Mutating a minibinder against a sigma-70 region 4 domain protein

Target, an RNA polymerase sigma-70 region 4 domain-containing protein from Tissierellales: MLYGHYKRKKRLDRLRSREIRVQNRIDRLRKDIKECNVDLEDTIKAIDYSKDAIQNNLVTSNIEAELERAVDRIFKEIEINIREKYKTKAKINNLEKQIEDVELLLEDLLEEEKQIIELRYAEKLSDKAIGTMLNMSRTTAQRRRTEIIYELMNKVRD

Starting binder, 63 residues: SVVERLRKLFRKALKKLRKIVHKLGIDDPEEIAKIFKVFRKRFADYAFDEIEEFYEEEFLNDE

A model of the two together, with the target as the first chain:
């Protein structure tokens, strides 16, 4: 329960960083699409030099074909990035809910008790190291930690 | 499914645009290219909004 809790908090930080990176990619993509548009002009100029009897239907068909290919690539790229954004948001929301549930269980602990839990399960210190930092014996630190765990387990079962 | 819907809408909108260009008598290749450039940009912006709405609903429609 508690080792998993602090692992989930670290995973949340990584997911929030990913969300920012994905949003930055999406913002760049939208900007590039807004500004990018040289393919049609090159197609038109090539037609002007290579075919004297240009029909509006033929020019329109070439432009439409190129436009359709470009739009297909654009739609796929948009979908990949936006799907990743909302999938990441959903993972974040679920993880935040799991973290909040445990934080509510920890909320009623005394400040010393929160320190013991954090030193043991977030920082992974031994009971001896905890005792040294909090001026108690290893055996006392272990007993206090065990008592906290039993109290938390009773809260979950209720 | 959202991409396929957008492809169908794009084809419909493109057919309308072709009819408008013909009805207005626009036959200059440079002007035609400018018109389709604007169309591509506007439809891509529309596609962004539709895809975003679709995936927001798919992944976050739990409330």
């Amino acid at each position: 329960m508690l080792y998993g809790h602090y692992k989930r908090k670290k995973r949340l930080d990584r997911l929030r960083s990913r969300e920012i990176r994905v949003q930055n990619r999406i913002d760049r993509l939208r900007k590039d699409i807004k500004e990018c548009n040289v393919d049609l002009e090159d197609t038109i100029k090539a037609i002007d030099y290579s075919k004297d009897a240009i029909q509006n239907n033929l020019v329109t068909s070439n432009i439409e074909a190129e436009l359709e290919r470009a739009v297909d690539r654009i739609f796929k790229e948009i979908e990949i990035n936006i799907r990743e954004k909302y999938k990441t948001k959903a993972k974040i929301n679920n993880l935040e809910k799991q973290i909040e549930d445990v934080e509510l269980l920890l909320e009623d602990l005394l400040e010393e008790e929160k320190q013991i839990i954090e030193l043991r399960y977030a920082e992974k210190l031994s009971d001896k190291a905890i005792g040294t930092m909090l001026n108690m014996s290893r055996t006392t630190a272990q007993r206090r930690r065990t008592e906290i765990i039993y109290e938390l387990m009773n809260k979950v079962r209720d | 499914s959202v991409v396929e819907r957008l492809r169908k809408l794009f084809r419909k909108a493109l057919k309308k645009l072709r009819k408008i260009v013909h009805k207005l008598g626009i036959d200059d290749p440079e002007e035609i290219a400018k018109i389709f450039k604007v169309f591509r940009k506007r439809f891509a912006d529309y596609a962004f909004d539709e895809i975003e709405e679709f995936y927001e609903e798919e992944f976050l429609n739990d409330e």

The site was largely helical, with a hydrophobic stripe (target I63, L67, V71, F75, I78, I82, Y86) bordered by charged residues. The binder's first helix ran along target E64 to E79, while its second reached from I44 to A90. All structures and outcomes here are unverified predictions, computed rather than measured. Each design was made from the best so far, called the parent.

Design 1. Introducing D27E and F43P lowered predicted affinity. The binder's loop residue 27 lost its faint touch on target N56. P43 still met target F75, but proline probably strained the second helix, and binder D49 lost its salt bridge to target R30.

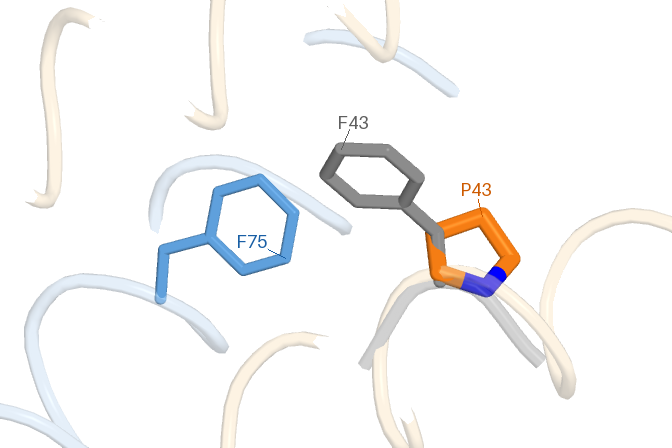
F43P beside target F75, with the old side chain in gray, the new one in orange and target residues in blue. These views use one predicted model apiece and draw its polar contacts as dashes; only those that persist from model to model count as bonds in the text.

Design 2. As a result of L6Y and Y55F, much predicted affinity was lost. Binder L6 had rested on target F75, where tyrosine may have been too bulky. Phenylalanine at 55 lacked the hydroxyl for a hydrogen bond to target E79. No reliable complex emerged to test either explanation.

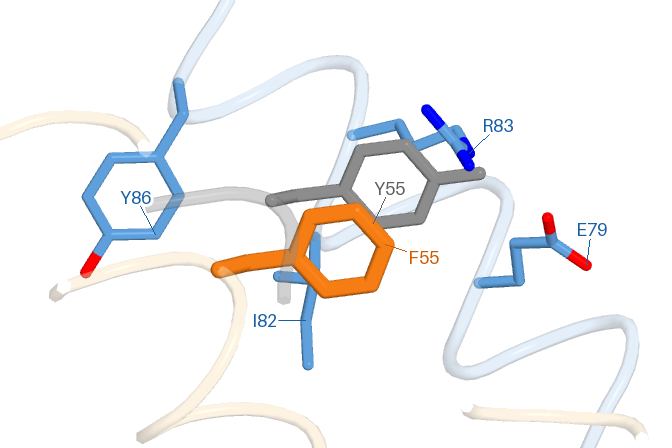
Y55F with target E79, I82, R83 and Y86.

Design 3. Swapped into the parent, V2A, R7L, F36H and F59L severely impaired modelled binding. Binder V2 had been peripheral, but R7 had paired with target D72, F36 had covered I63 and L67, and F59 had lain against R83, Y86, K87 and A90. Losing that charge and hydrophobic surface plausibly left the binder without a dependable position.

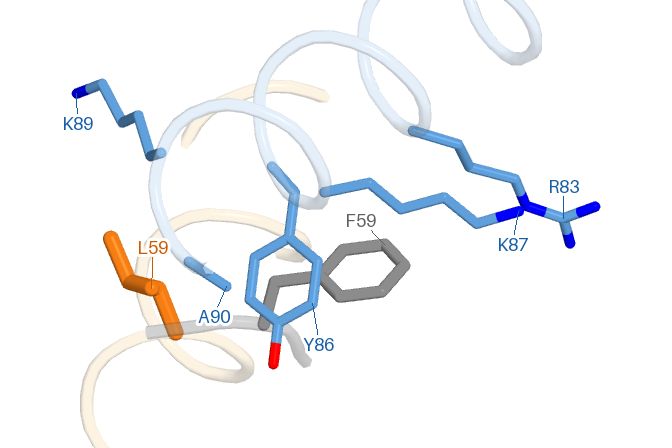
F59L with target R83, Y86, K87, K89 and A90.

Design 4. R7F, D45S, E52D and L60V left a much weaker predicted binder, with no trustworthy placement. The first two removed the charges that paired with target D72 and R30. The others shortened side chains that had reached target K85 and Y86 (binder E52) and Y86, K89 and A90 (binder L60).

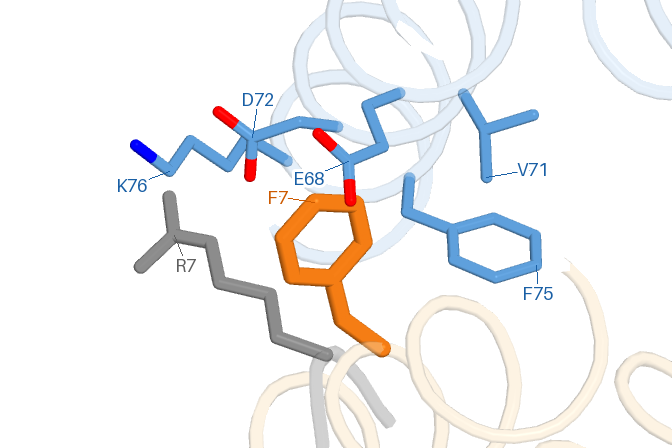
R7F with target E68, V71, D72, F75 and K76.

Design 5. F48D and L60D, when placed in the parent, shifted computed binding sharply downward and left the complex uncertain. Binder F48 had sat among target L29, R30, I33, I78 and I82, and L60 against Y86, K89 and A90. Burying carboxylates against such largely nonpolar surfaces was probably costly.

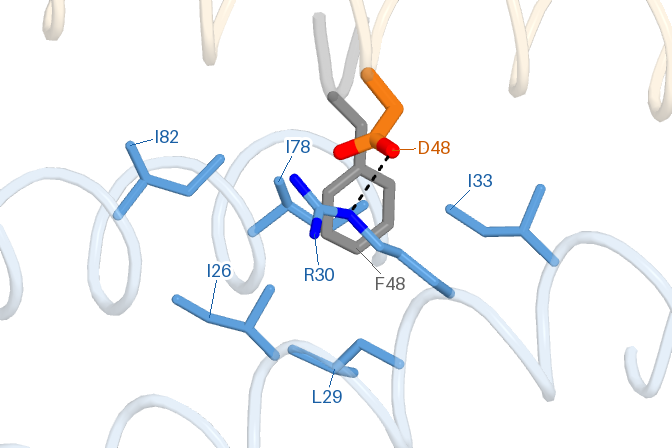
F48D with target I26, L29, R30, I33, I78 and I82.

Design 6. Introducing D49L, I51M, Y55F and F59E greatly lowered predicted affinity, and no convincing arrangement was found. The binder gave up its D49 charge opposite target R30, the branched I51 against I78, E79 and I82, and the F59 ring against Y86. As in design 2, the Y55 hydroxyl was missing, though again not alone.

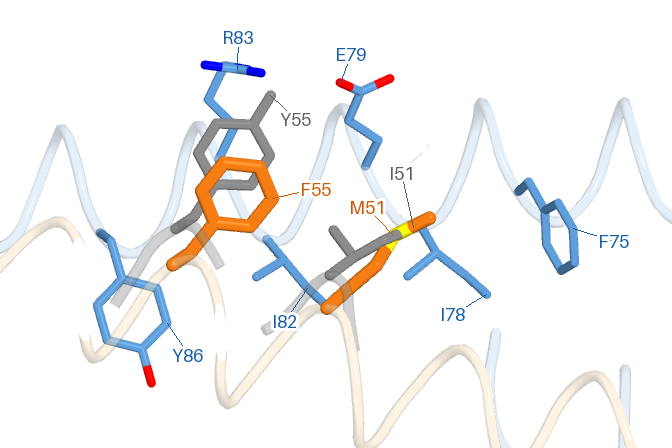
Y55F and I51M with target F75, I78, E79, I82, R83 and Y86.

Design 7. With L6Y, R18H, F36S and F48V, predicted affinity was lost. Histidine was unlikely to reproduce binder R18's salt bridge to target E64, tyrosine added bulk at F75, and serine and valine offered less cover for L67 and I78, respectively. The binder's placement was too uncertain to separate these effects.

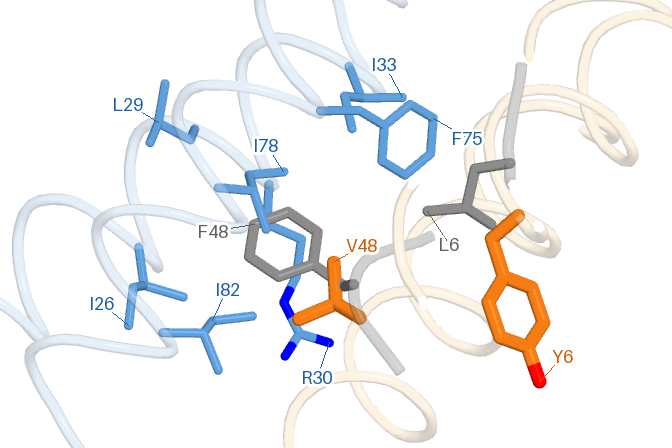
F48V and L6Y with target I26, L29, R30, I33, F75, I78 and I82.

Design 8. Swapped into the parent, A33V, F39V, D45K and E56L hardly altered modelled binding, so the parent was kept. Binder V33 reached target I63 as well as I44, L56 stayed on Y86, and residue 39 lost only a marginal contact with L67. Binder residues 45 and 49 both lost their salt bridges to target R30, which suggested these were dispensable or offset by new packing.

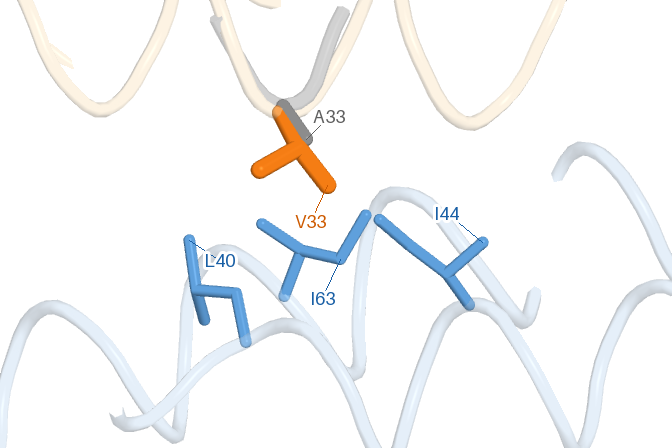
A33V with target L40, I44 and I63.

Design 9. I51W and Y55V made the binder far weaker in prediction, with no credible complex. Tryptophan may have crowded target I78 and I82, while valine could neither donate a hydrogen bond to target E79 nor match tyrosine's spread over R83 and Y86.

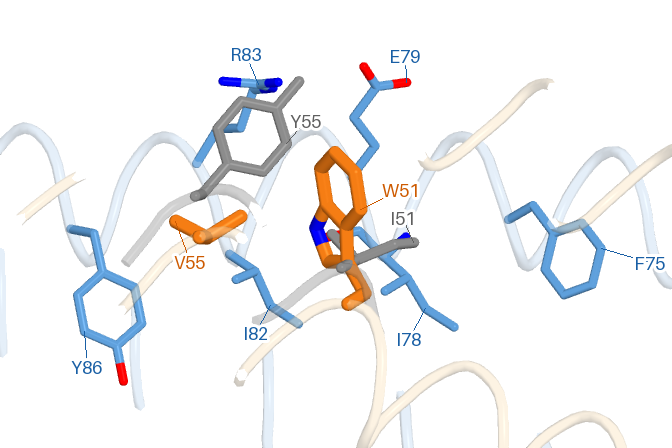
I51W and Y55V with target F75, I78, E79, I82, R83 and Y86.

Design 10. D49A and F59V, placed in the parent, shifted predicted binding unfavorably and left its geometry unresolved. Since design 8 had tolerated losing the bridge from binder D49 to target R30, the missing ring beside target Y86 and A90 seemed the likelier cause.

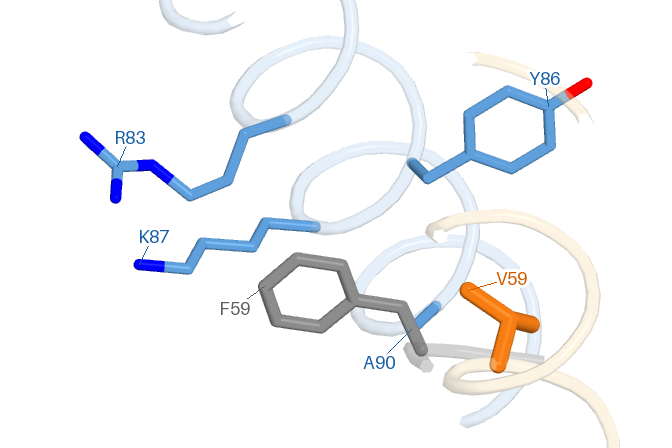
F59V with target R83, Y86, K87 and A90.

Design 11. Introducing D27N, F48W, E56N and F59V cut predicted affinity steeply, and the binder had no reliable position. Binder D27 had only grazed target N56. Tryptophan may have overfilled the hollow near target L29 and I78, while the smaller N56 and V59 of the binder offered less to target Y86.

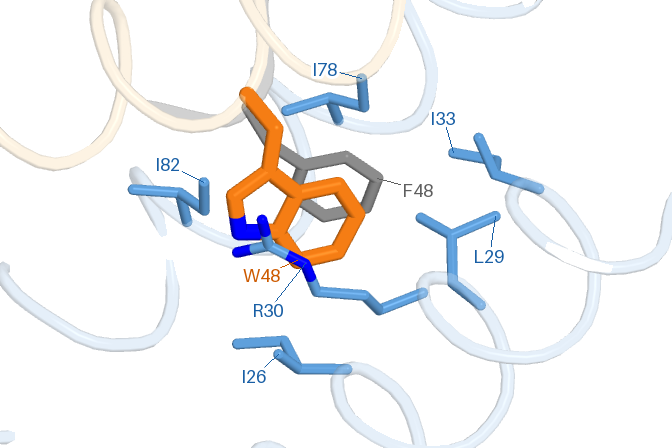
F48W with target I26, L29, R30, I33, I78 and I82.

Design 12. As a result of L14K and I51V, predicted affinity was neither clearly gained nor lost, and the parent stood. Binder residue 14 traded packing on target E64 and L67 for a salt bridge to E68, so this acidic edge apparently accepted a polar partner. The shorter V51 kept target I78 and I82 but no longer reached E79.

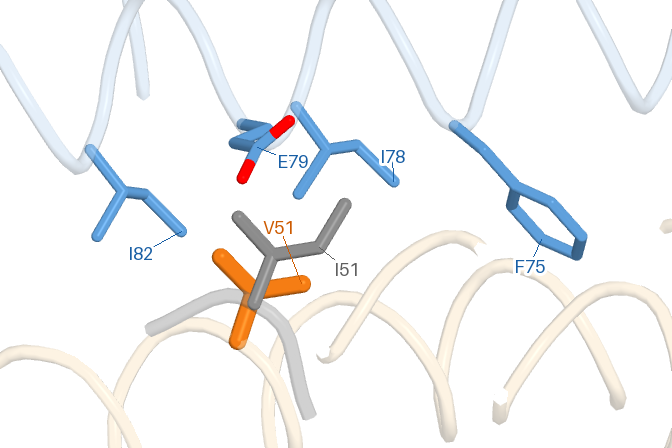
I51V with target F75, I78, E79 and I82.

Design 13. Swapped into the parent, L6V, R7K, F10L and E56G impaired computed binding. Binder V6 still met target F75, and K7 preserved the bridge to D72. However, L10 kept V71 while losing L67 and E68, and G56 scarcely reached Y86. Thinner packing and glycine's poor helix propensity were plausible causes.

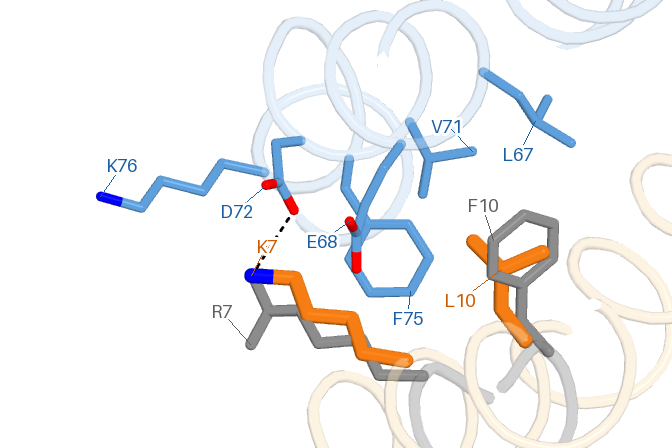
F10L and R7K with target L67, E68, V71, D72, F75 and K76.

Design 14. F10W, R18N, D49Y and F59W left a weaker predicted binder whose placement was doubtful. Binder residues 18 and 49 lost the charges that had paired with target E64 and R30. The tryptophans remained aromatic but may have fitted poorly at target V71 and Y86.

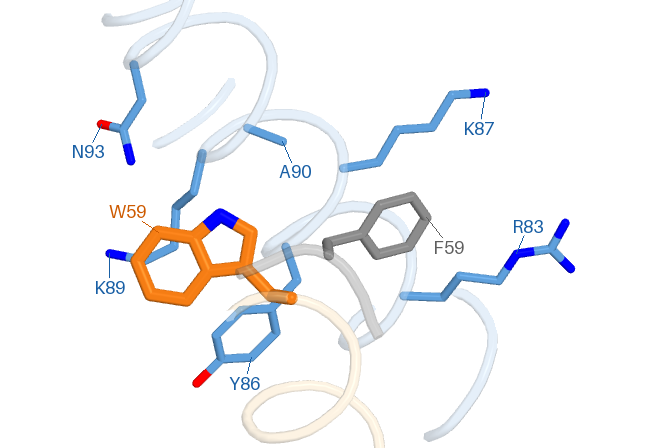
F59W with target R83, Y86, K87, K89, A90 and N93.

Design 15. D27R, F36A, F48M and F59E, when placed in the parent, shifted modelled binding strongly for the worse. Besides a charge reversal in its loop, the binder lost rings facing target L67, I78 and Y86, with only methionine remaining a sizeable hydrophobe. With no dependable complex, the loss could not be assigned to any one mutation.

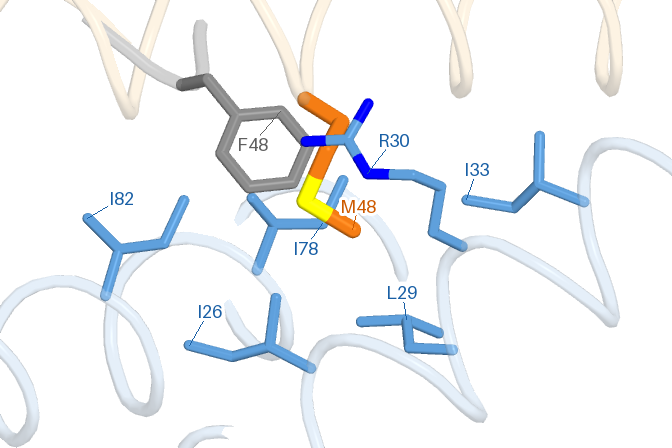
F48M with target I26, L29, R30, I33, I78 and I82.

Design 16. Introducing R11K and E52I kept predicted affinity about level, and neither was carried forward. Binder residue 11 still only brushed target E68. I52 retained packing on target I82 but gave up the salt bridge to K85 and hydrogen bond to Y86, which therefore seemed optional.

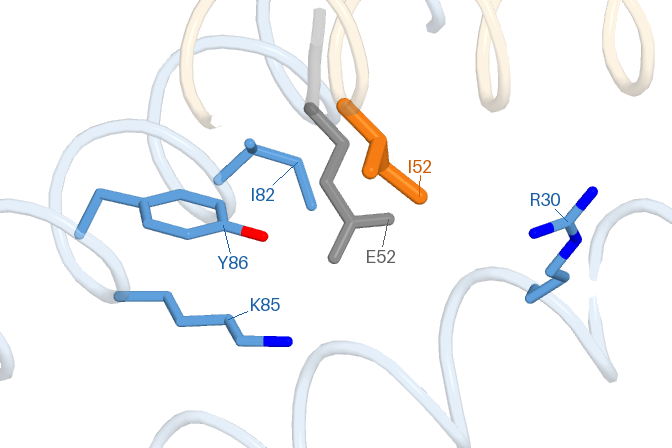
E52I with target R30, I82, K85 and Y86.

Design 17. As a result of L14Q and R40S, much predicted affinity was gained, and this became the parent. Binder Q14 stayed against target E64 and hydrogen-bonded to E68, while the small S40 largely withdrew from L67 and V71. Elsewhere, binder V3 reached target F75, F48 reached I26, and the D45 backbone hydrogen-bonded to R30. Removing a bulky charge from the hydrophobic stripe may have let the helices settle, though neither mutation was tried alone.

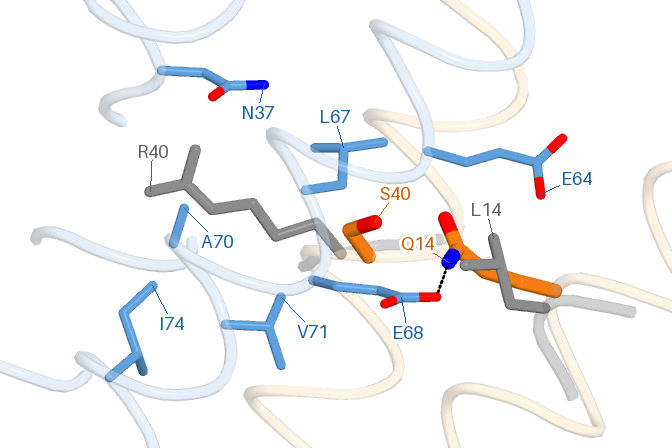
R40S and L14Q with target N37, E64, L67, E68, A70, V71 and I74.

Design 18. Swapped into the new parent, V3L, K37V, F48M and L60I boosted predicted binding, and all were kept. Binder L3 added target K76 to its contacts with F75 and E79. V37 exchanged packing on L40 and a salt bridge to E41 for packing on I44. M48 held L29, R30 and I78 but lost I26 and I33, while binder A44 picked up I33. I60 made no lasting contact. Methionine, also present in design 15, was evidently tolerable here, but the contacts did not clearly explain the gain.

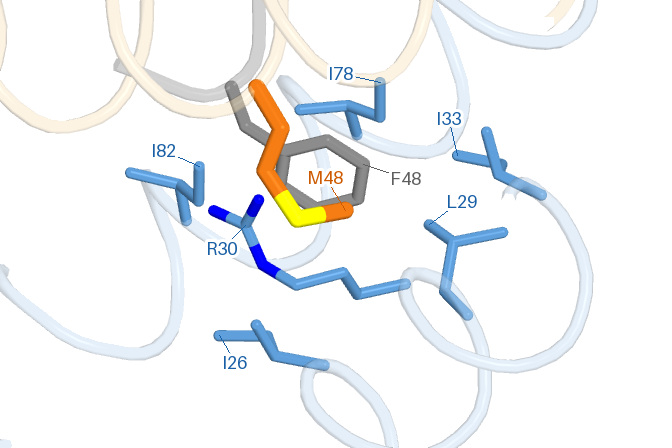
F48M with target I26, L29, R30, I33, I78 and I82.

Design 18 was the best overall, carrying V3L, L14Q, K37V, R40S, F48M and L60I. Its interface was modelled with confidence, and its predicted binding far exceeded that of the start.

Final binder: SVLERLRKLFRKAQKKLRKIVHKLGIDDPEEIAKIFVVFSKRFADYAMDEIEEFYEEEFINDE

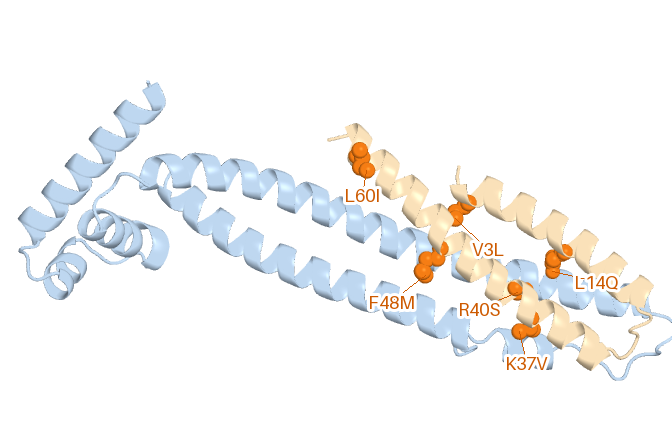
The final complex, with the target in pale blue, the binder in pale orange and side chains that differ from the start as orange spheres.

The predictions favored hydrophobic cover along the target's stripe: binder F36 on I63 and L67, F10 on V71, L3, L6 and F43 on F75, methionine or phenylalanine at 48 on L29 and I78, and isoleucine or valine at 51 on I78 and I82. Binder Y55, hydrogen-bonded to target E79, and F59, against target Y86, appeared to hold one end. Every design replacing either fared worse, though always with other mutations present.

Along the acidic edge, the predictions favored basic residues at binder 7 and 18, facing target D72 and E64, and glutamine at 14 together with serine at 40. Salt bridges to target R30 and K85 looked less important, as did packing by binder residue 60. The changes to avoid, on the evidence of combined mutations, were proline or glycine in the second helix, aspartate at 48, small or polar residues at 36, tyrosine at 6, and tryptophan at 10, 48, 51 or 59.